Interviewer: What is the target, and where is its site?

Designer: It is a cupin domain-containing protein from Acetobacteraceae. The modelled site spans its N-terminal stretch, neighbouring strands and a loop near its C-terminus.

Interviewer: The target sequence is: MAKAPPYLVKLVEPVMIGADVSVRRFILAPGDAIPWHRHSTIDDLCVLLSGALCVQTRGPEGEHLLRPGDTHHTTAGTPHRLSNISGEDCSFLLIQGVGTRDFVKLEVTA

The starting antibody Fv, numbered sequentially along each chain, is: VH: QVQLQESGPGLVKPSQTLSLTCSFSGFPLNDEFTSLGWIRQPSGKGLEWLAYIDAYDNKYYNPSLKSRLTISKDTSKNQVSLKITSVTAADTAVYFCARSFNGVLDYWGQGTLVTVSS VL: DIQMTQSTSSLSASVGDRVTITCRASQRIDGLLAWYQQKPGKAVKLLIYYASRLQSGVPSRFSGSGSGTDYTLTISSLQQEDFATYFCQQYDWYPRTFGQGTKLEIK

Here is the predicted structure of the unmutated complex.
């Protein structure tokens, strides 16, 4: 028996969805991740509230370890992946600005 | 306001293909957490999840029925469709369209009865 | 498949009563459980998600609790409009599965 479809988060909750900004609260369980993707026109701002989160990027390649209170800004077009690196739930805000929102999922190459 | 409306044939003969359409409005199907799907309820019985489709055309089927199910969408018409092949009397049910948000069915249509009768 | 069991198929109660409906999963579902209300001729309504989170527009007399395999829906003071059938649903594992329902009837 398999877990539900590969991209579910433990919780996603709108905090504020305006015409020019979207703020959502996420909880990732241990071992969960938002898979590799990019946004064509919008930036992400991630604000960690609790636990520990790793944001991986490509072009330029990077690995960014967040503790509560840390932020990470991912610019439009940058491939990135967010993973819970703690043994507990992690909670963060994802703030996205103006532009056409999309989620271009990227293939995982071995 | 979110609205979902099912339409279907009402009556289908055994061995034929059952085709259902869900027309939706009041929300875009354009983010990673929102999908549309189908649930059915035979008379006097429980609910059975069938399939859903997301904004990126990923399709998810109940494994027990997967070989008989096809889900598709037409974004220009705001419609999602389900086909069930080789129907039998066991496929007689009320069929619901529902919106899924992060796995939870937060809006449902009123359902459409489909009877499979020889 | 994860079997969701609502041990009571029918429950009689009066307006003003406190009512508790239970749901048990055949294996751990990590709180990924929803409660739905079904009335004849009406669209099914989501009440509770993530075991205890109240859906927008649902009256505060509804609450959910539980963890692991055992979950409950509570109506703190039953109103006339609350007579309906209530289903639990797990969404942690494929296929997503529902309890068989608990019909809440006027006493």
């Amino acid at each position: 028996m398999a877990k539900a479809p590969p991209y579910l988060v433990k919780l996603v909750e709108p905090v504020m969805i305006g015409a020019d900004v979207s703020v959502r609260r996420f909880i990732l369980a241990p071992g969960d991740a938002i898979p590799w993707h990019r946004h064509s026109t919008i930036d992400d701002l991630c604000v960690l509230l609790s636990g520990a989160l790793c944001v991986q990027t490509r072009g330029p390649e990077g690995e960014h370890l967040l503790r509560p209170g840390d932020t990470h800004h991912t610019t439009a077009g940058t491939p990135h992946r967010l993973s819970n690196i703690s043994g507990e739930d992690c909670s963060f805000l994802l703030i996205q600005g103006v532009g056409t929102r999309d989620f271009v999922k990227l293939e995982v190459t071995a | 306001q979110v609205q979902l409306q099912e339409s279907g044939p009402g009556l289908v003969k055994p061995s034929q293909t059952l085709s259902l359409t869900c027309s939706f409005s009041g929300f875009p199907l354009n983010d990673e957490f929102t999908s549309l799907g189908w649930i059915r309820q035979p008379s006097g019985k429980g609910l059975e999840w069938l399939a859903y489709i997301d904004a990126y055309d990923n399709k998810y089927y109940n494994p027990s029925l997967k070989s008989r199910l096809t889900i598709s969408k037409d974004t220009s018409k705001n419609q999602v469709s389900l086909k069930i092949t080789s129907v039998t009397a066991a496929d007689t049910a009320v069929y619901f369209c529902a919106r899924s948000f992060n796995g939870v069915l937060d809006y449902w249509g009123q359902g459409t009865l489909v009877t499979v009768s020889s | 498949d994860i079997q969701m069991t609502q041990s009571t198929s029918s429950l009689s109660a009066s307006v003003g009563d406190r009512v508790t409906i239970t749901c048990r999963a055949s294996q751990r579902i990590d709180g990924l459980l929803a409660w739905y209300q079904q009335k004849p001729g009406k669209a099914v309504k989501l009440l509770i998600y993530y075991a205890s989170r109240l859906q927008s527009g649902v009256p505060s007399r509804f609450s959910g609790s539980g963890s692991g395999t055992d979950y409950t829906l509570t109506i703190s003071s039953l109103q006339q409009e609350d007579f309906a059938t209530y289903f639990c649903q797990q969404y942690d594992w494929y296929p997503r599965t529902f309890g068989q329902g608990t019909k809440l009837e006027i006493k």

What kind of evidence is there?

Designer: All structures and binding effects come from computation, not measurement. Each candidate is built on, and compared with, the best design so far, called the template.

Interviewer: Is VH P28S an upgrade or a downgrade for binding?

Designer: A predicted downgrade. This CDR-H1 proline has no lasting target contact, and the candidate cannot be placed reliably. Proline restricts the backbone, so it may help shape the loop.

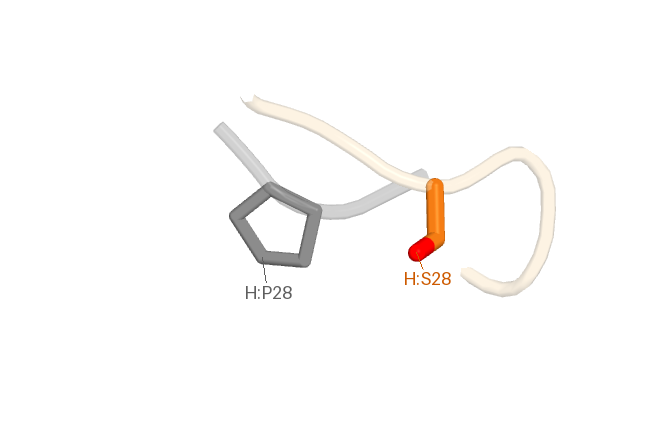
VH P28S, with the old side chain gray and the new one orange; target residues, otherwise blue, are too distant to appear. Dashes in these pictures mark polar contacts in a single prediction; the description keeps to bonds found in a majority of the models.

Interviewer: Does binding get worse or better with VH Y56F plus VL Y94G?

Designer: Worse, most likely. In the template, VH Y56 rests against target F103 and hydrogen-bonds to its backbone. VL Y94 covers target A4 and P5 and shares a backbone hydrogen bond with target A2. The candidate's pose is uncertain, and neither the missing hydroxyl nor the missing ring can be blamed alone.

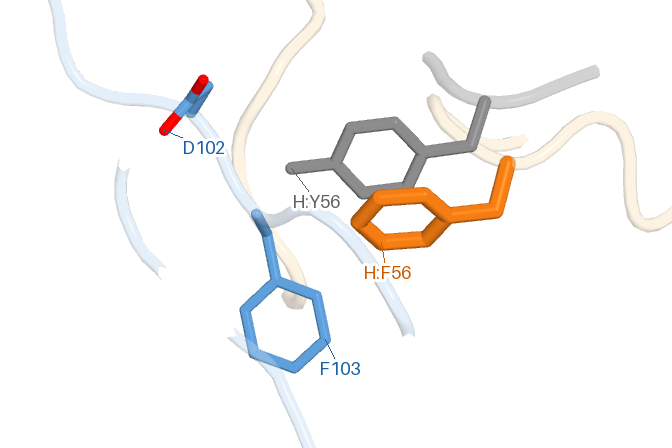
VH Y56F beside target D102 and F103.

Interviewer: Does VH A55I make a stronger binder than the template, or a weaker one?

Designer: A stronger one, by prediction, and it becomes the template. Neither side chain at this CDR-H2 position steadily touches the target, so the effect may be indirect. VH E32 switches its salt bridge from target R24 to R101 and gains a hydrogen bond to target Y7, while VL Y49 meets target L11.

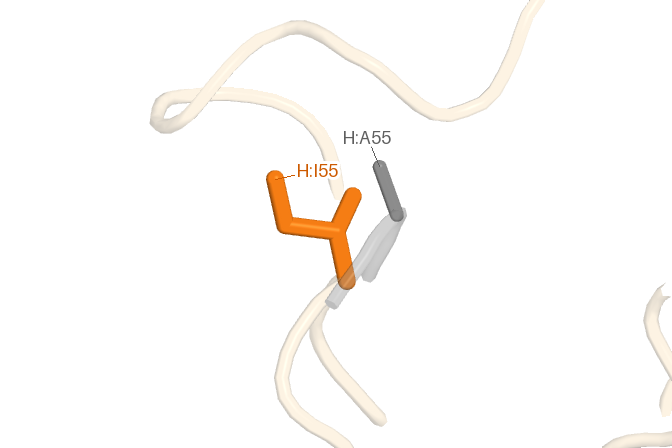
VH A55I, with no target residue near enough to draw.

Interviewer: Is VH F33Y an upgrade or a downgrade?

Designer: A computed upgrade, and it is carried forward. Both rings nestle against target Y7, V9, V12 and F26, a largely hydrophobic patch. VH E32 loses its hydrogen bond to target Y7, and the contacts do not explain the gain.

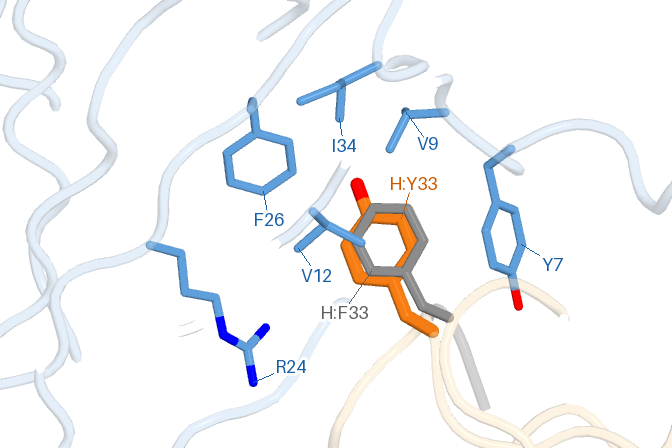
VH F33Y among target Y7, V9, V12 and F26.

Interviewer: Is binding worse or better with VH N102F?

Designer: Far worse, most likely. This CDR-H3 asparagine lies against target L8 and V12 and hydrogen-bonds to the backbone of target V9. Phenylalanine yields no dependable pose, perhaps because a bulky ring cannot replace a small amide so near the target's backbone.

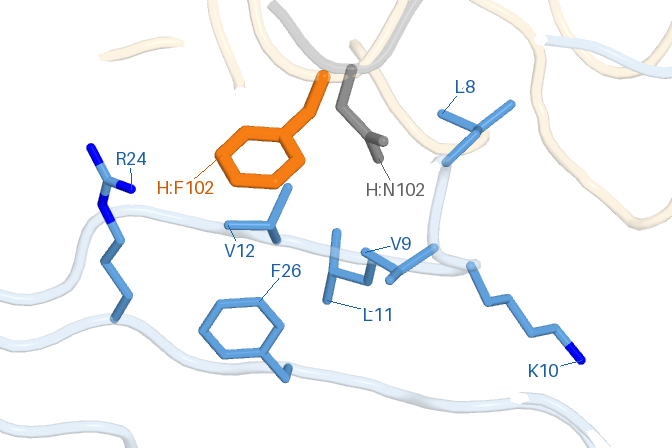
VH N102F, overlaid on the template's pose, near target L8, V9 and V12.

Interviewer: Which describes VH F101Q, a stronger binder or a weaker one?

Designer: A much weaker one, as modelled. The CDR-H3 phenylalanine leans on target V12 and R24, and with glutamine the complex is poorly defined. A flexible, polar side chain probably cannot supply that broad nonpolar face.

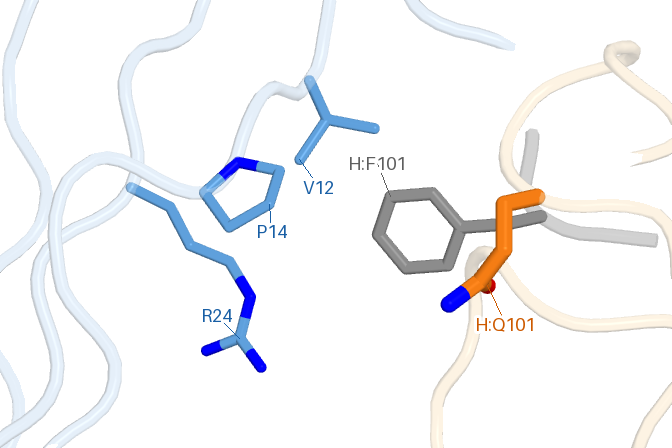
VH F101Q beside target V12, P14 and R24.

Interviewer: And VH F101Y, upgrade or downgrade?

Designer: Neither; a predicted sideways move, so the template stays. Tyrosine keeps the contact with target V12 and trades target R24 for P14, while nearby CDR-H1 salt bridges rearrange. Set beside glutamine, this suggests that the ring is what matters.

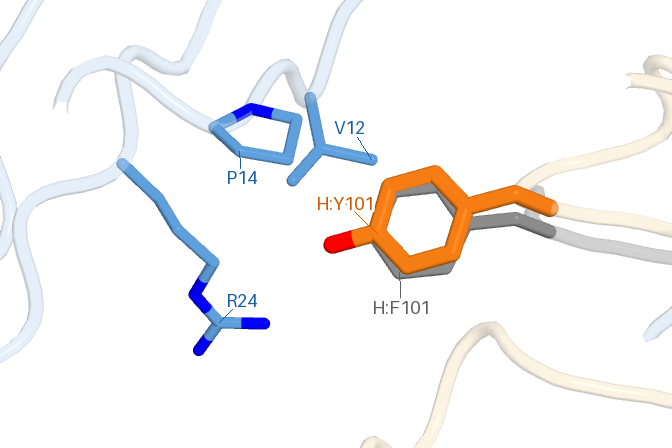
VH F101Y beside target V12, P14 and R24.

Interviewer: Does VH D54M make binding worse or better?

Designer: Much worse, most likely. The aspartate has no persistent target contact, yet the candidate finds no convincing pose. Contacts leave this unexplained, though a short, charged side chain may support the CDR-H2 turn.

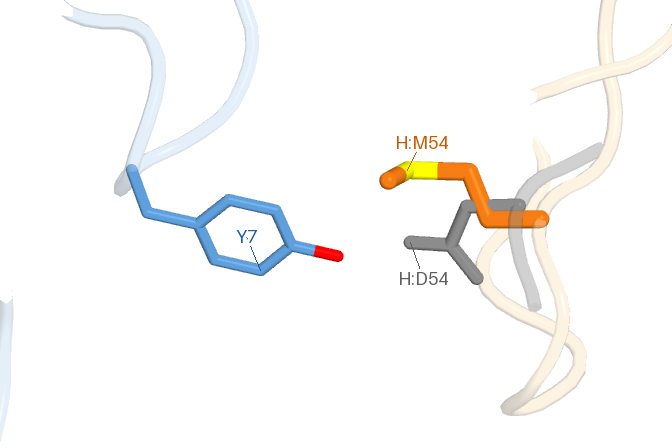
VH D54M, overlaid on the template's pose, near target Y7.

Interviewer: Is VH Y56L stronger or weaker than the template?

Designer: Far weaker, by prediction. Tyrosine touches target Y7, F103 and K105 and hydrogen-bonds to the backbone of that phenylalanine. Leucine holds none of these contacts, presumably because it lacks both the reach and the hydroxyl.

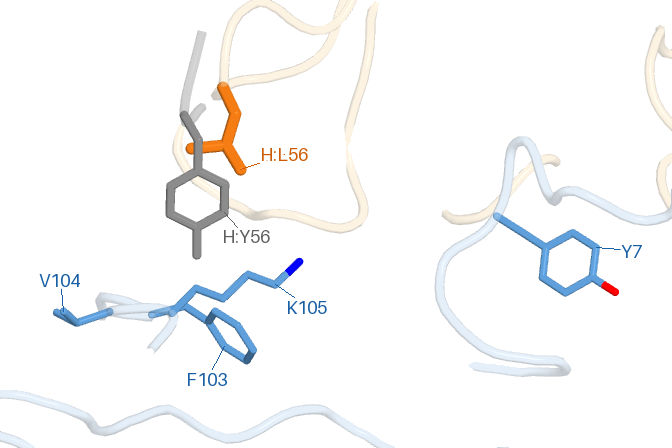
VH Y56L near target Y7, F103 and K105.

Interviewer: Is VH Y33P an upgrade or a downgrade?

Designer: A large predicted downgrade, with no trustworthy pose. Proline removes the aromatic ring that covers target Y7, V9, V12 and F26, and it may also distort CDR-H1.

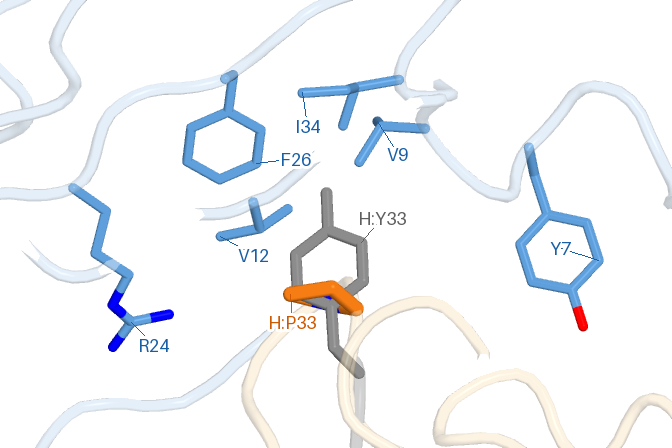
VH Y33P among target Y7, V9, V12 and F26.

Interviewer: Does binding get worse or better with VL Y50L?

Designer: Far worse, most likely. This CDR-L2 tyrosine spans target K10, L11 and I27, whereas leucine reaches only the lysine. VH contacts with target Y7 and L8 also fall away. A wide, flat side chain seems better suited to bridging these strand residues.

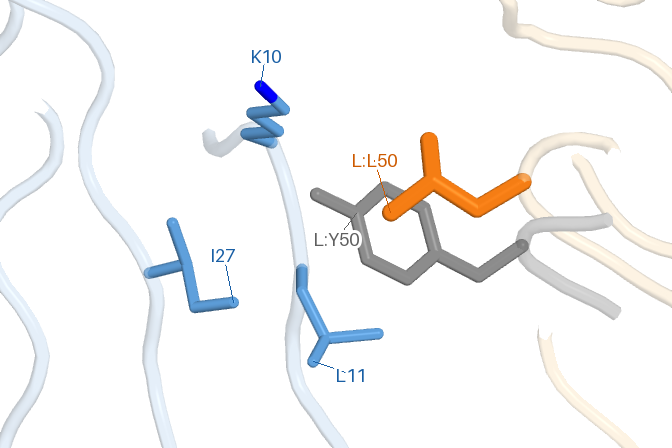
VL Y50L beside target K10, L11 and I27.

Interviewer: Do VH E32D and VH Y33F together give a stronger binder or a weaker one?

Designer: A much weaker one, as computed. The shorter aspartate still touches target F103 but loses the salt bridge to target R101. Phenylalanine retains target V9, V12 and F26, and both positions let go of target Y7. The earlier comparison already favors tyrosine at VH 33, so the aspartate's share of the loss is unclear.

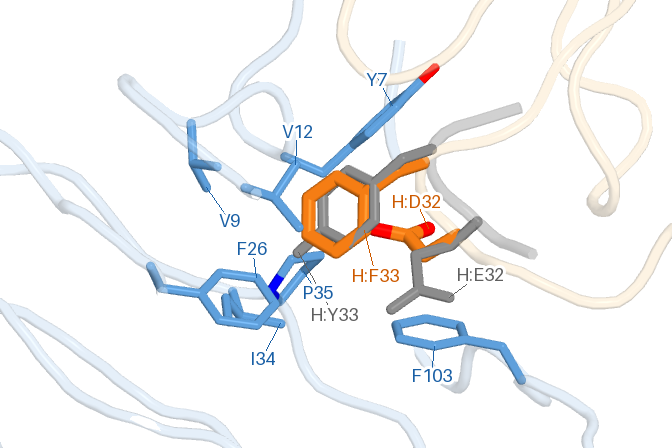
VH E32D and Y33F near target Y7, V9, V12, F26 and F103.

Interviewer: Is VH N58D with VL R96S an upgrade or a downgrade?

Designer: An expected upgrade, and both substitutions enter the template. VH N58 has no stable target partner, whereas aspartate forms a salt bridge with target K105. VL R96 only grazes target A4, P5 and L8, and serine makes no lasting contact. The new charge pair may help, as may removing a bulky cation near a lysine-bearing stretch, but their effects cannot be separated.

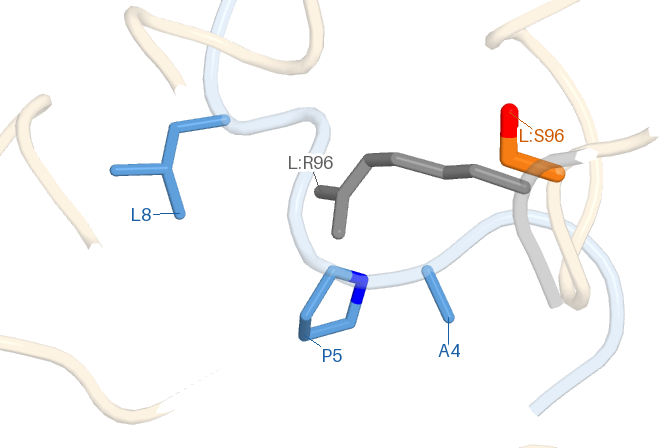
VL R96S near target A4, P5 and L8.

Interviewer: Is binding worse or better with VH Y33V?

Designer: Much worse, most likely. In this template, tyrosine sits against target L8, V9, V12 and F26. Valine merely brushes target Y7, V12 and R24, and VH E32 loses its bridge to target R101. Being hydrophobic is apparently not enough without the ring's size.

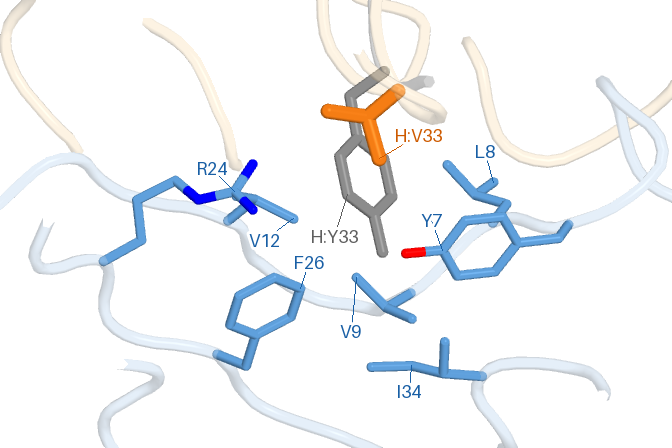
VH Y33V among target Y7, L8, V9, V12, R24 and F26.

Interviewer: On this template, is VH F101Y stronger or weaker?

Designer: Neither; it is predicted to bind about equally, so phenylalanine stays. Again the ring keeps target V12 and shifts from target R24 to P14, while VH E32 pairs with that arginine. The hydroxyl seems tolerated without adding anything.

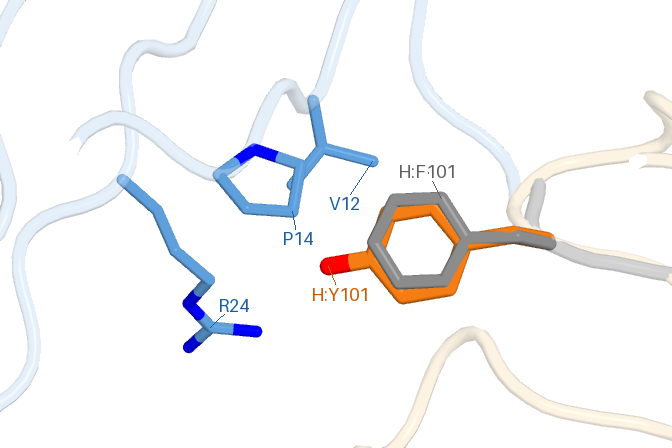
VH F101Y with target V12, P14 and R24.

Interviewer: Which design is best overall?

Designer: The one carrying VH F33Y, A55I and N58D with VL R96S, predicted to bind far better than the start. Its sequence is: VH: QVQLQESGPGLVKPSQTLSLTCSFSGFPLNDEYTSLGWIRQPSGKGLEWLAYIDIYDDKYYNPSLKSRLTISKDTSKNQVSLKITSVTAADTAVYFCARSFNGVLDYWGQGTLVTVSS VL: DIQMTQSTSSLSASVGDRVTITCRASQRIDGLLAWYQQKPGKAVKLLIYYASRLQSGVPSRFSGSGSGTDYTLTISSLQQEDFATYFCQQYDWYPSTFGQGTKLEIK

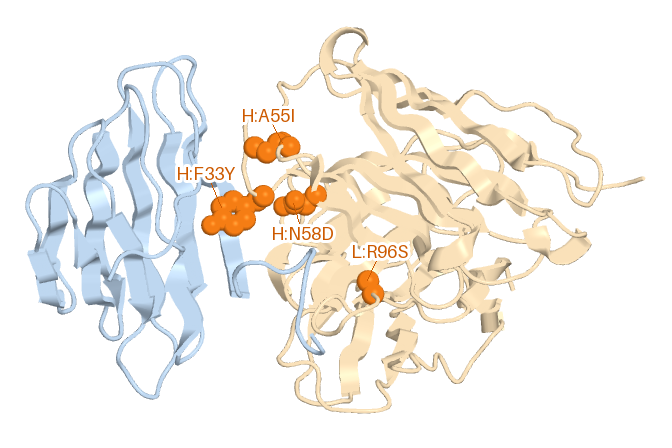
The whole final complex, with the target pale blue, the binder pale orange and side chains that differ from the start as orange spheres.

Interviewer: What does this target want from a binder?

Designer: The predictions favor aromatic rings across the interface. That means tyrosine at VH 33 over target V9, V12 and F26, phenylalanine or tyrosine at VH 101 against target V12, tyrosine at VH 56 reaching the backbone of target F103, and tyrosine at VL 50 across target K10, L11 and I27. At VH 102, they favor a compact asparagine that hydrogen-bonds to the target's backbone.

Around these, the best model pairs opposite charges: VH D31, E32 and D58 with target R24, R101 and K105 respectively, VL D30 and D92 with target K3, and VL R53 with target E13, although no candidate isolates any of those bridges. Without steady target contacts of their own, VH P28, D54 and I55 are also preferred, possibly for loop shape.

The predictions argue against replacing the interface rings with aliphatic or flexible polar side chains, putting a bulky ring at VH 102, and assuming that a loop residue is free to change because it does not touch the target.